# A nanobody against a DUF4352 protein from Amycolatopsis

The starting design is a 120-residue nanobody that sits against a loop-rich face of its target, a DUF4352 domain-containing protein from Amycolatopsis. All structures and outcomes here are computed rather than measured, with each effect judged by comparing how well predicted interfaces score.

Target sequence: MARQSVDTQQVTLTGTDAGGTSPTAEGDIVDTGGTVFLLVSNTGASPATVTVQSQATYYGLDVEDLAVSVPAGATRAIGPLITEPFGFPASDANYKRAFVDYTGTVADLKRSVLSLT

Starting nanobody: QVQLQESGGGLVQAGGSLRLSCAASGSTSDISSMGWYRQAPGKEREFVAGIRRGGTAKYADSVKGRFTISRDNDTVYLQMNSLKPEDTAVYYCAALTYSYRLGYEPELYWGQGTQVTVSS

This is the structural model for those sequences.
Amino acid sequence: MARQSVDTQQVTLTGTDAGGTSPTAEGDIVDTGGTVFLLVSNTGASPATVTVQSQATYYGLDVEDLAVSVPAGATRAIGPLITEPFGFPASDANYKRAFVDYTGTVADLKRSVLSLT
Amino acid sequence: QVQLQESGGGLVQAGGSLRLSCAASGSTSDISSMGWYRQAPGKEREFVAGIRRGGTAKYADSVKGRFTISRDNDTVYLQMNSLKPEDTAVYYCAALTYSYRLGYEPELYWGQGTQVTVSS
Repeated sequence: MARQSVDTQQVTLTGTDAGGTSPTAEGDIVDTGGTVFLLVSNTGASPATVTVQSQATYYGLDVEDLAVSVPAGATRAIGPLITEPFGFPASDANYKRAFVDYTGTVADLKRSVLSLT
Repeated sequence: QVQLQESGGGLVQAGGSLRLSCAASGSTSDISSMGWYRQAPGKEREFVAGIRRGGTAKYADSVKGRFTISRDNDTVYLQMNSLKPEDTAVYYCAALTYSYRLGYEPELYWGQGTQVTVSS
């Protein structure tokens, strides 16, 4: 299976349903931007890790990925998912989008991609 | 605030091997990747090899298959096999810092360099 492209939900004055859906082991493709973030909840008994891949290189050296632990029973807002360092360059089909990976029991996770604009 | 100390350079005959080491000290928790660069007289400094904290390595085409980069925490090594006269250069260790908590401005730190001379 391929990565899932996850739509960005706008946060509005009438409220946005941010309950989310479960990711898969293949991970996600998400938008980047200065107002974009992930909301990840973990209803399982074990911690999970959310990894936002870095695409940034500086003089040939890579910037490490962002790894965030989501403890059992916790919810984490992760962001802003700024295009640098997370977004792919213009030469890539995924220009300005980022790859997000999940480890742990993915069926126990729910995630949403949200933006204030 | 990162200091890099290289060692292992020297004179070697073509076809020989050398192993370079570089230890980082100071504010090392923000080091993302480390690597090696080289500069021959009259030429610009060029990338040789780099390695992430997690162990993923990259190499310049000119050294693939001959050089191997490895890393143990904040110490990086370059095993150089099948050396050629054109590998003669000053080899510099480099470390890239980046902090998601403190911002997105990368900084690149350099060692003092170690001479590698390959005689024919």

Residues are numbered sequentially along each chain, not by an antibody scheme. The nanobody follows the target's stretch from Tyr58 to Leu66, which runs from aromatic and aliphatic residues into the acidic Asp62, Glu64 and Asp65. CDR1 and CDR2 make mostly polar contacts there, while CDR3 covers the hydrophobic side chains and reaches a second target loop at Pro85 and Phe86. The framework also takes part, with the binder's Tyr37 hydrogen bonding to the backbone of the target's Tyr59.

Each candidate is made from the working design, the best so far, and compared with it.

## CDR3 over the target's Tyr58 and Leu61

The first candidate is L96H, replacing a CDR3 leucine that packs against the target's Tyr58 and Leu61. Predicted binding is far weaker. The complex can no longer be modelled with confidence, so there are no new contacts to read. A polar imidazole is probably a poor replacement for leucine between these hydrophobic side chains.

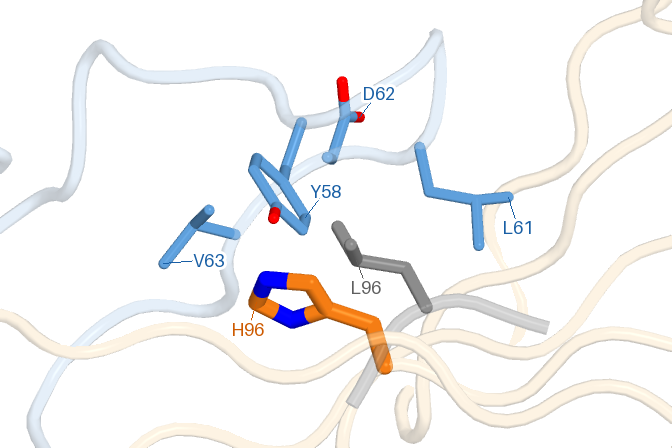
L96H beside the target's Tyr58, Leu61 and Val63, with the old side chain in gray, the new one in orange and target residues in blue. Each close-up shows one of several predicted models, with close polar atoms joined by dashes; the description keeps to bonds found in a majority of the models.

A94R/L96I/P106L alters the same region of CDR3. Ala94 only grazes the target's Leu61, Leu96 lies against Tyr58 and Leu61, and Pro106 rests on Tyr58. The calculation strongly disfavors the combination, and again finds no reliable docking arrangement. A long, charged arginine may not fit where alanine was, or isoleucine may branch in the wrong place, but the substitutions cannot be separated.

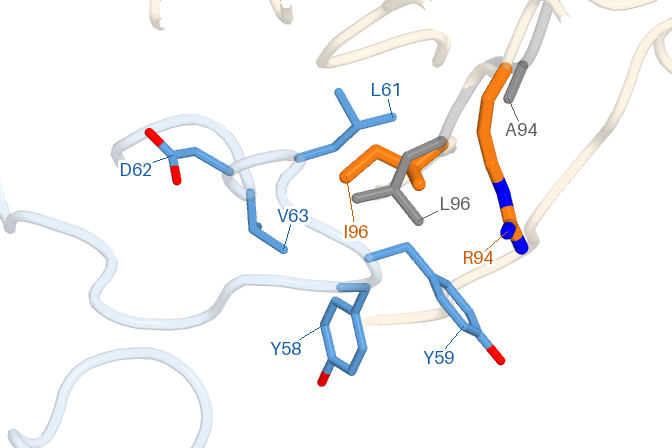
L96I and A94R with the target's Tyr58, Tyr59 and Leu61.

P106H changes only the proline that rests on the target's Tyr58. It scores level with the working design and is not kept. Histidine still packs on Tyr58. Elsewhere, the binder's Tyr98 reaches that ring too, and Arg52 and Tyr104 gain hydrogen bonds to the target backbone at Val63 and Pro80, respectively. These additions bring no net benefit, and proline itself appears dispensable.

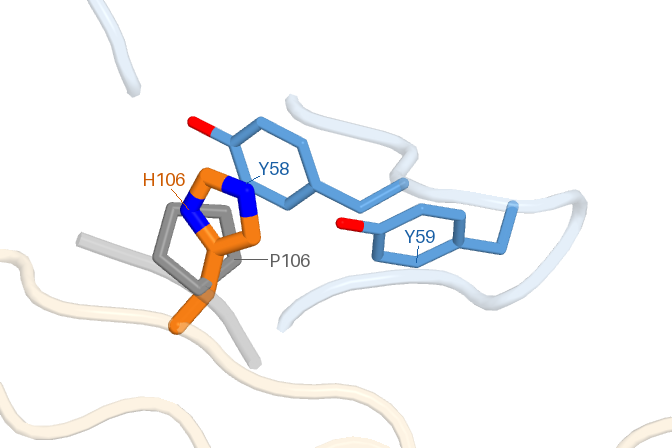
P106H next to the target's Tyr58 and Tyr59.

## The acidic stretch and its neighbors

R52N/Y98V/L108I spans two loops. In CDR2, Arg52 packs on the target's Asp62 and Glu64 and forms salt bridges with Asp62 and Asp65. In CDR3, Tyr98 contacts Val63, and Leu108 contacts Tyr58 and Tyr59. Computed binding goes up, and this candidate becomes the working design.

Asn52 hardly reaches Asp62, while Val98 and Ile108 keep their predecessors' partners. The binder's Arg53 trades a backbone hydrogen bond to Glu64 for a salt bridge, and framework Trp110 settles on Tyr59. Ser32 stops packing on Glu64, and Phe47 leaves Gly60. Smaller side chains may let the loops seat better, though no single substitution can take the credit. The Arg52 salt bridges, at least, can be spared in this combination.

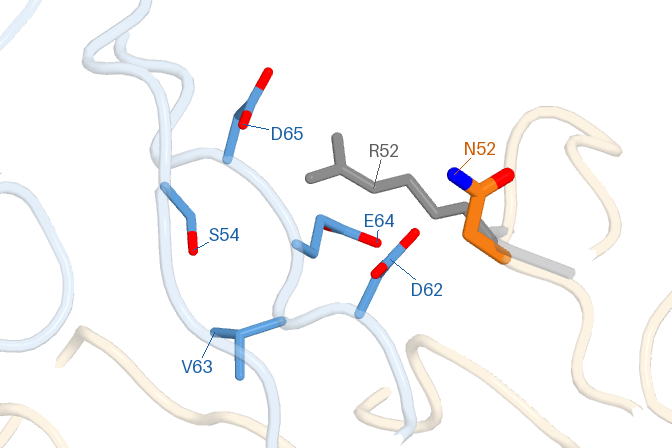
R52N facing the target's Asp62, Glu64 and Asp65.

Next comes E107T, at a CDR3 glutamate that just brushes the target's Tyr58. Predicted binding is essentially unchanged, so glutamate stays. Threonine is equally peripheral, which suggests that the charge here matters little even against an acidic target.

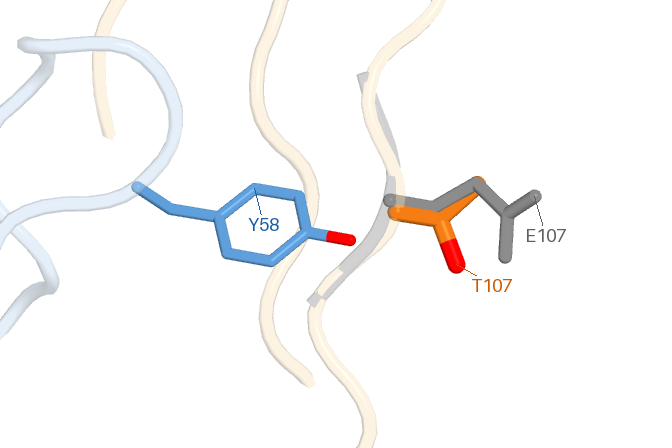
E107T near the target's Tyr58.

S33G removes a CDR1 serine that packs on the target's Leu61 and hydrogen bonds to the Asp62 backbone. The calculation has no preference, and serine is retained. Glycine gives up the packing but bonds to Asp62 from main chain to main chain. The binder's Ser32 adds a hydrogen bond to the Asp62 backbone and packing on Glu64, and Tyr37 packs on Tyr59, while Arg53 loses its packing on Glu64. The gains and losses seem to cancel.

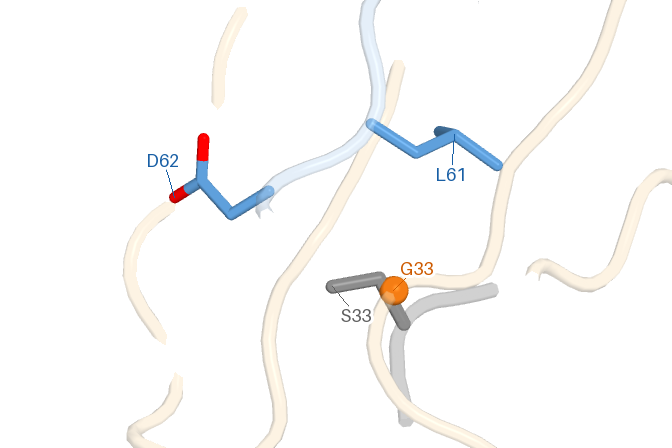
S33G with the target's Leu61 and Asp62.

S32Y/R53N/Y100H changes every CDR around the target's Glu64. Ser32 hydrogen bonds to its backbone, and Arg53 packs on it and forms a salt bridge. Tyr100 also bonds to that backbone while lying against Leu66, Pro85 and Phe86. This candidate scores below the working design.

Tyr32 spreads over Asp62, Val63 and Glu64, but Asn53 has no stable partner and His100 barely reaches Leu66. The binder's Val98 loses Val63, and Tyr104 loses Val63 and Ile82. New hydrogen bonds from Asn52 and Tyr104, and packing by Tyr37, do not compensate. Lost charge pairing and a loosened CDR3 are both plausible causes.

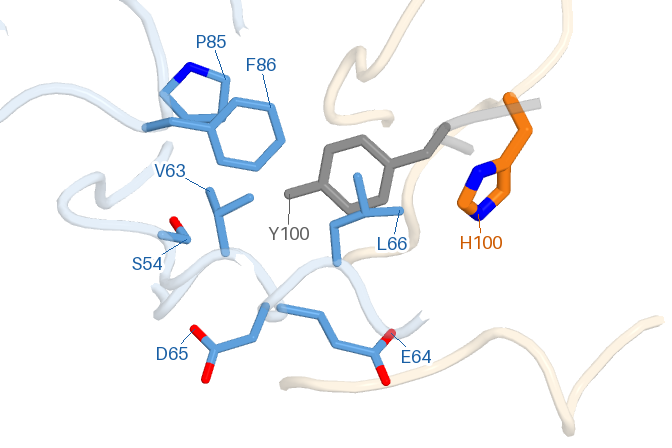
Y100H with the target's Glu64, Leu66, Pro85 and Phe86.

## Around the target's Leu61 and Tyr58

M34F replaces a CDR1 methionine that has only glancing contact with the target's Leu61. It is favored by the calculation and joins the working design. Phenylalanine touches Leu61 just as lightly, but the binder's Ser32 gains a hydrogen bond to the Asp62 backbone and packing on Glu64, and Asn52 hydrogen bonds to Asp62. Arg53 loses its packing on Glu64.

This position usually points into a nanobody's core, so the larger ring may help by propping up the neighboring loops. That remains an inference, especially since S33G produces the same Ser32 contacts without any benefit.

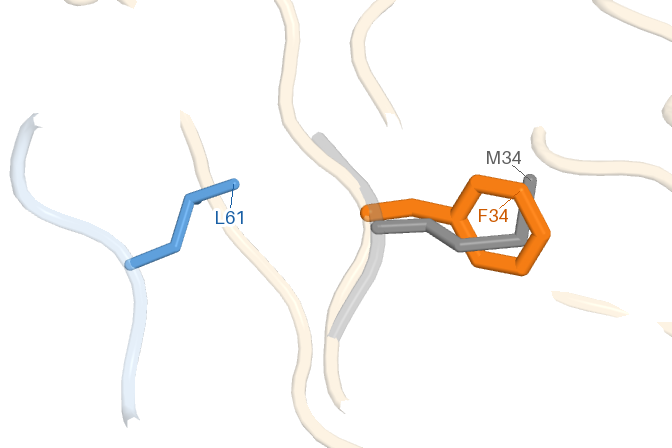
M34F near the target's Leu61.

In G35N/G50V/Y104L, the glycines of CDR1 and CDR2 both lie at the edge of contact with the target's Leu61, while Tyr104 of CDR3 covers Val63, Ile82, Glu84 and Pro85. Computed binding drops sharply, and no trustworthy pose emerges. Side chains added at the glycines could crowd Leu61, and leucine could leave the tyrosine's patch partly bare. This candidate cannot distinguish those explanations.

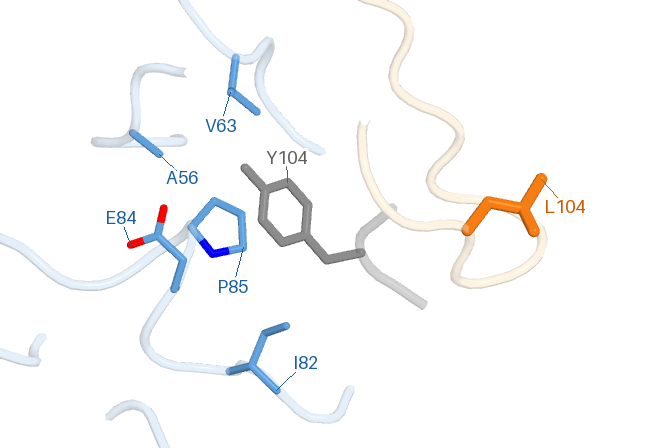
Y104L, laid onto the earlier design's pose, with the target's Val63, Ile82, Glu84 and Pro85.

I108L restores the original leucine where isoleucine now packs on the target's Tyr58 and Tyr59. The two designs score about the same, and isoleucine stays. Leucine holds only Tyr59, while the binder's Asn52 adds packing on Asp62. Either aliphatic shape seems adequate, hinting that L108I was not the main source of the earlier gain.

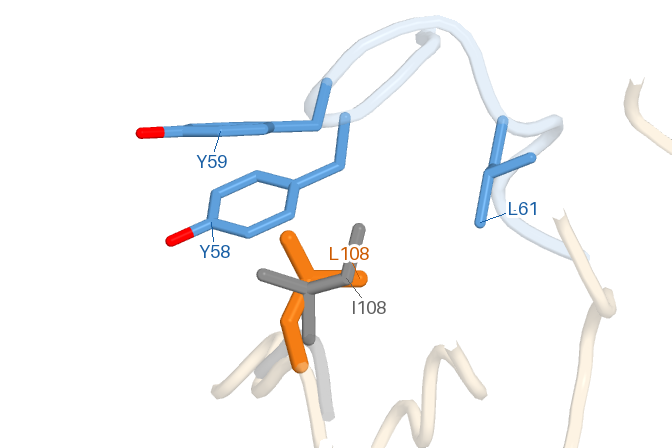
I108L beside the target's Tyr58, Tyr59 and Leu61.

P106F puts an aromatic ring in place of the proline on the target's Tyr58. Computed binding holds steady, and the substitution is not adopted. Phenylalanine packs on Tyr58, the binder's Tyr104 hydrogen bonds to it, and Tyr37 packs on Tyr59, but Ile108 loses Tyr58. The larger ring appears to redistribute contact without improving the fit.

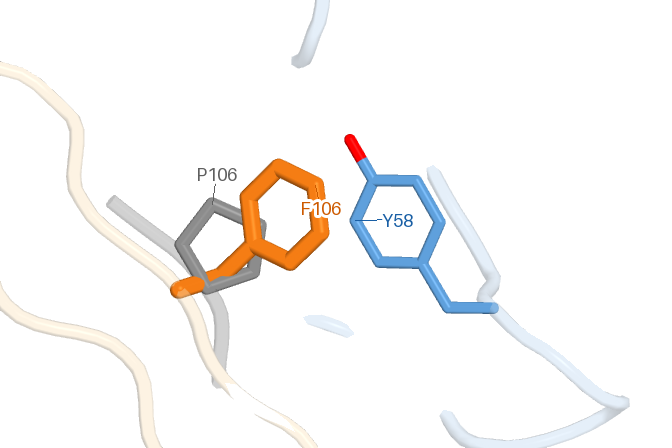
P106F against the target's Tyr58.

## The span from the target's Tyr58 to Phe86

Y100S shortens the CDR3 tyrosine that hydrogen bonds to the target's Glu64 backbone and packs on Asp65, Leu66, Pro85 and Phe86. The candidate scores far below the working design. Serine retains only a faint contact with Leu66. The binder's Ser32 and Asn52 lose their hydrogen bonds to Asp62, and Val98 shifts from Val63 to Glu64. Tyr104 takes up a bond to the Glu64 backbone and Tyr37 packs on Tyr59, without rescuing the result. A hydroxyl on so short a side chain presumably cannot span the two target segments.

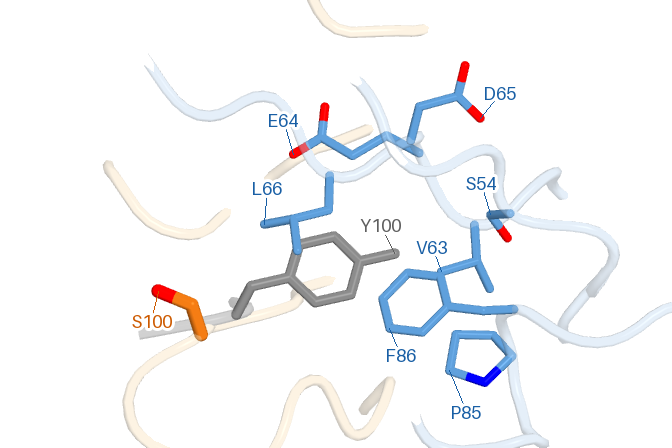
Y100S with the target's Glu64, Asp65, Leu66, Pro85 and Phe86.

Y104V addresses the nearby tyrosine, which lies across the target's Val63, Ile82, Glu84 and Pro85. Predicted binding is much weaker. Valine makes no lasting contact with the target, and the binder's Asn52 loses its hydrogen bond to Asp62. Hydrophobicity alone seems insufficient without the ring's reach and breadth. Losing this tyrosine may also have contributed to the result for G35N/G50V/Y104L.

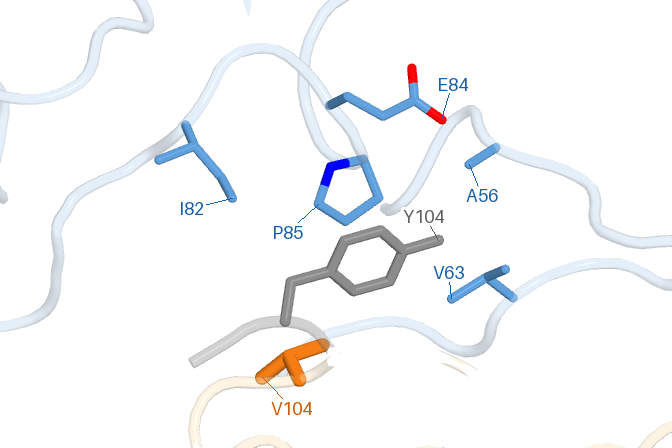
Y104V with the target's Val63, Ile82, Glu84 and Pro85.

With P106R, the proline on the target's Tyr58 gives way to a long, positive side chain. Computed binding rises, and the working design takes on the arginine. It packs on Tyr58, and the binder's Val98 adds contact with Glu64. Histidine and phenylalanine also pack on Tyr58 without helping, so that contact does not explain the gain. A cation–π interaction or general attraction to the acidic target is possible, although no salt bridge appears.

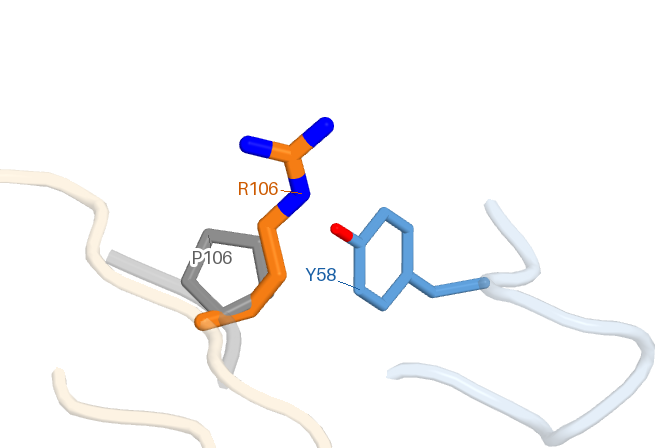
P106R against the target's Tyr58.

K58T replaces the binder's CDR2 lysine, which hydrogen bonds to the target's Gly60 backbone and forms a salt bridge with Asp62. Predicted binding is about the same, and lysine remains. Threonine has no persistent target contact, so the lysine's interactions apparently add little. Exposed charge pairs often gain scarcely more than they give up in interactions with water.

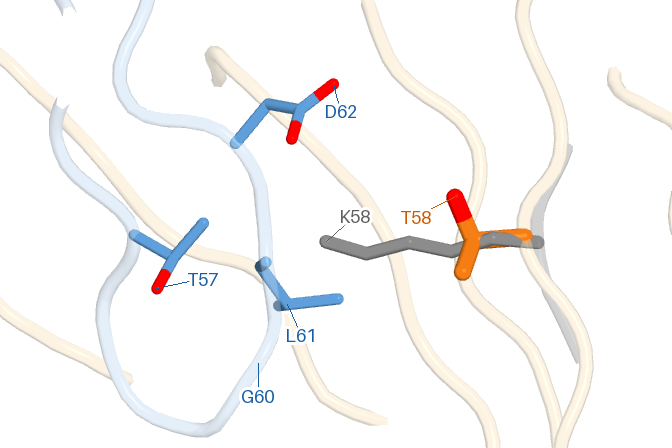
K58T near the target's Gly60 and Asp62.

Y100M places a flexible hydrophobic chain where tyrosine bonds to the target's Glu64 backbone and contacts Asp65, Leu66, Pro85 and Phe86. It is heavily disfavored by the calculation, and tyrosine stays. Methionine still packs on Leu66 and Phe86, but the hydrogen bond and the contacts with Asp65 and Pro85 are gone, and the binder's Val98 loses Glu64. Together with the serine result, this suggests that the site needs a broad ring and a well-placed hydrogen-bonding group together.

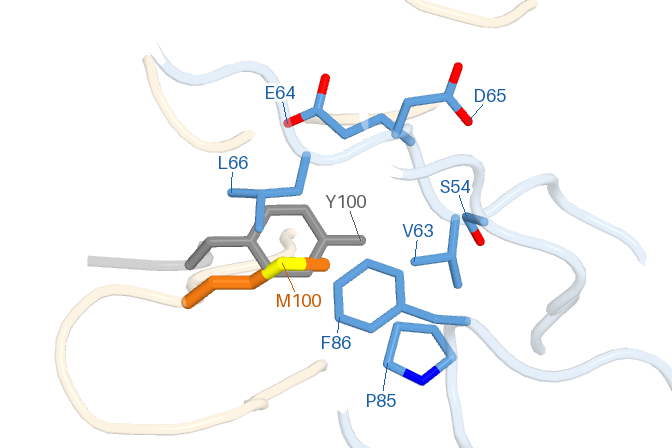
Y100M with the target's Glu64, Leu66, Pro85 and Phe86.

## What the target wants

The best design carries M34F/R52N/Y98V/P106R/L108I. Its predicted binding is far stronger than that of the start, and its interface is modelled with confidence.

Final nanobody: QVQLQESGGGLVQAGGSLRLSCAASGSTSDISSFGWYRQAPGKEREFVAGINRGGTAKYADSVKGRFTISRDNDTVYLQMNSLKPEDTAVYYCAALTVSYRLGYEREIYWGQGTQVTVSS

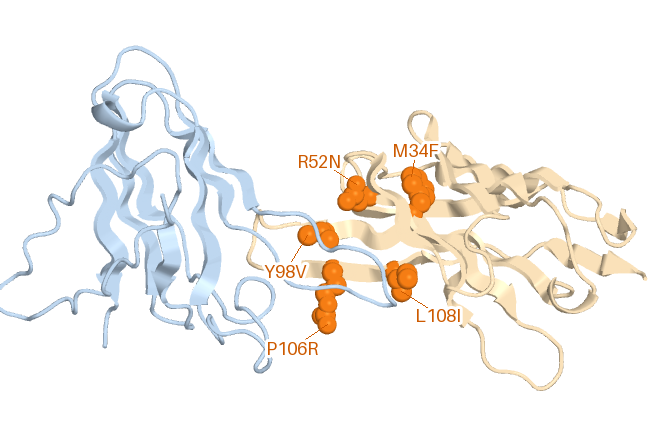
The whole final complex, with the target in pale blue, the binder in pale orange and side chains that differ from the start as orange spheres.

The predictions favor an interface carried by CDR3. They want tyrosine at binder position 100, tying the target's Glu64 backbone to Leu66, Pro85 and Phe86, and tyrosine at 104, covering Val63, Ile82, Glu84 and Pro85. Leucine suits position 96, against Tyr58, Leu61 and Val63. Beside the target's Tyr58 and Tyr59, arginine is preferred at 106, and either isoleucine or leucine serves at 108. Phenylalanine at 34 helps, probably indirectly.

Along the acidic stretch, the favored design uses Ser32 and Ser33 to bond to the target backbone, Asn52 to bond to Asp62 and Arg53 to pair with Glu64, with Val98 packing alongside. Support for Asn52, Arg53 and Val98 comes only from combined substitutions. Salt bridges are not automatically valuable, since the binder's Lys58 can be replaced without a predicted cost.

The calculations argue most clearly against histidine at 96 and against trading either CDR3 tyrosine at 100 or 104 for a smaller, nonaromatic side chain. They also suggest caution about adding bulk at 35, 50 and 94 near the target's Leu61, although those substitutions were never tested alone.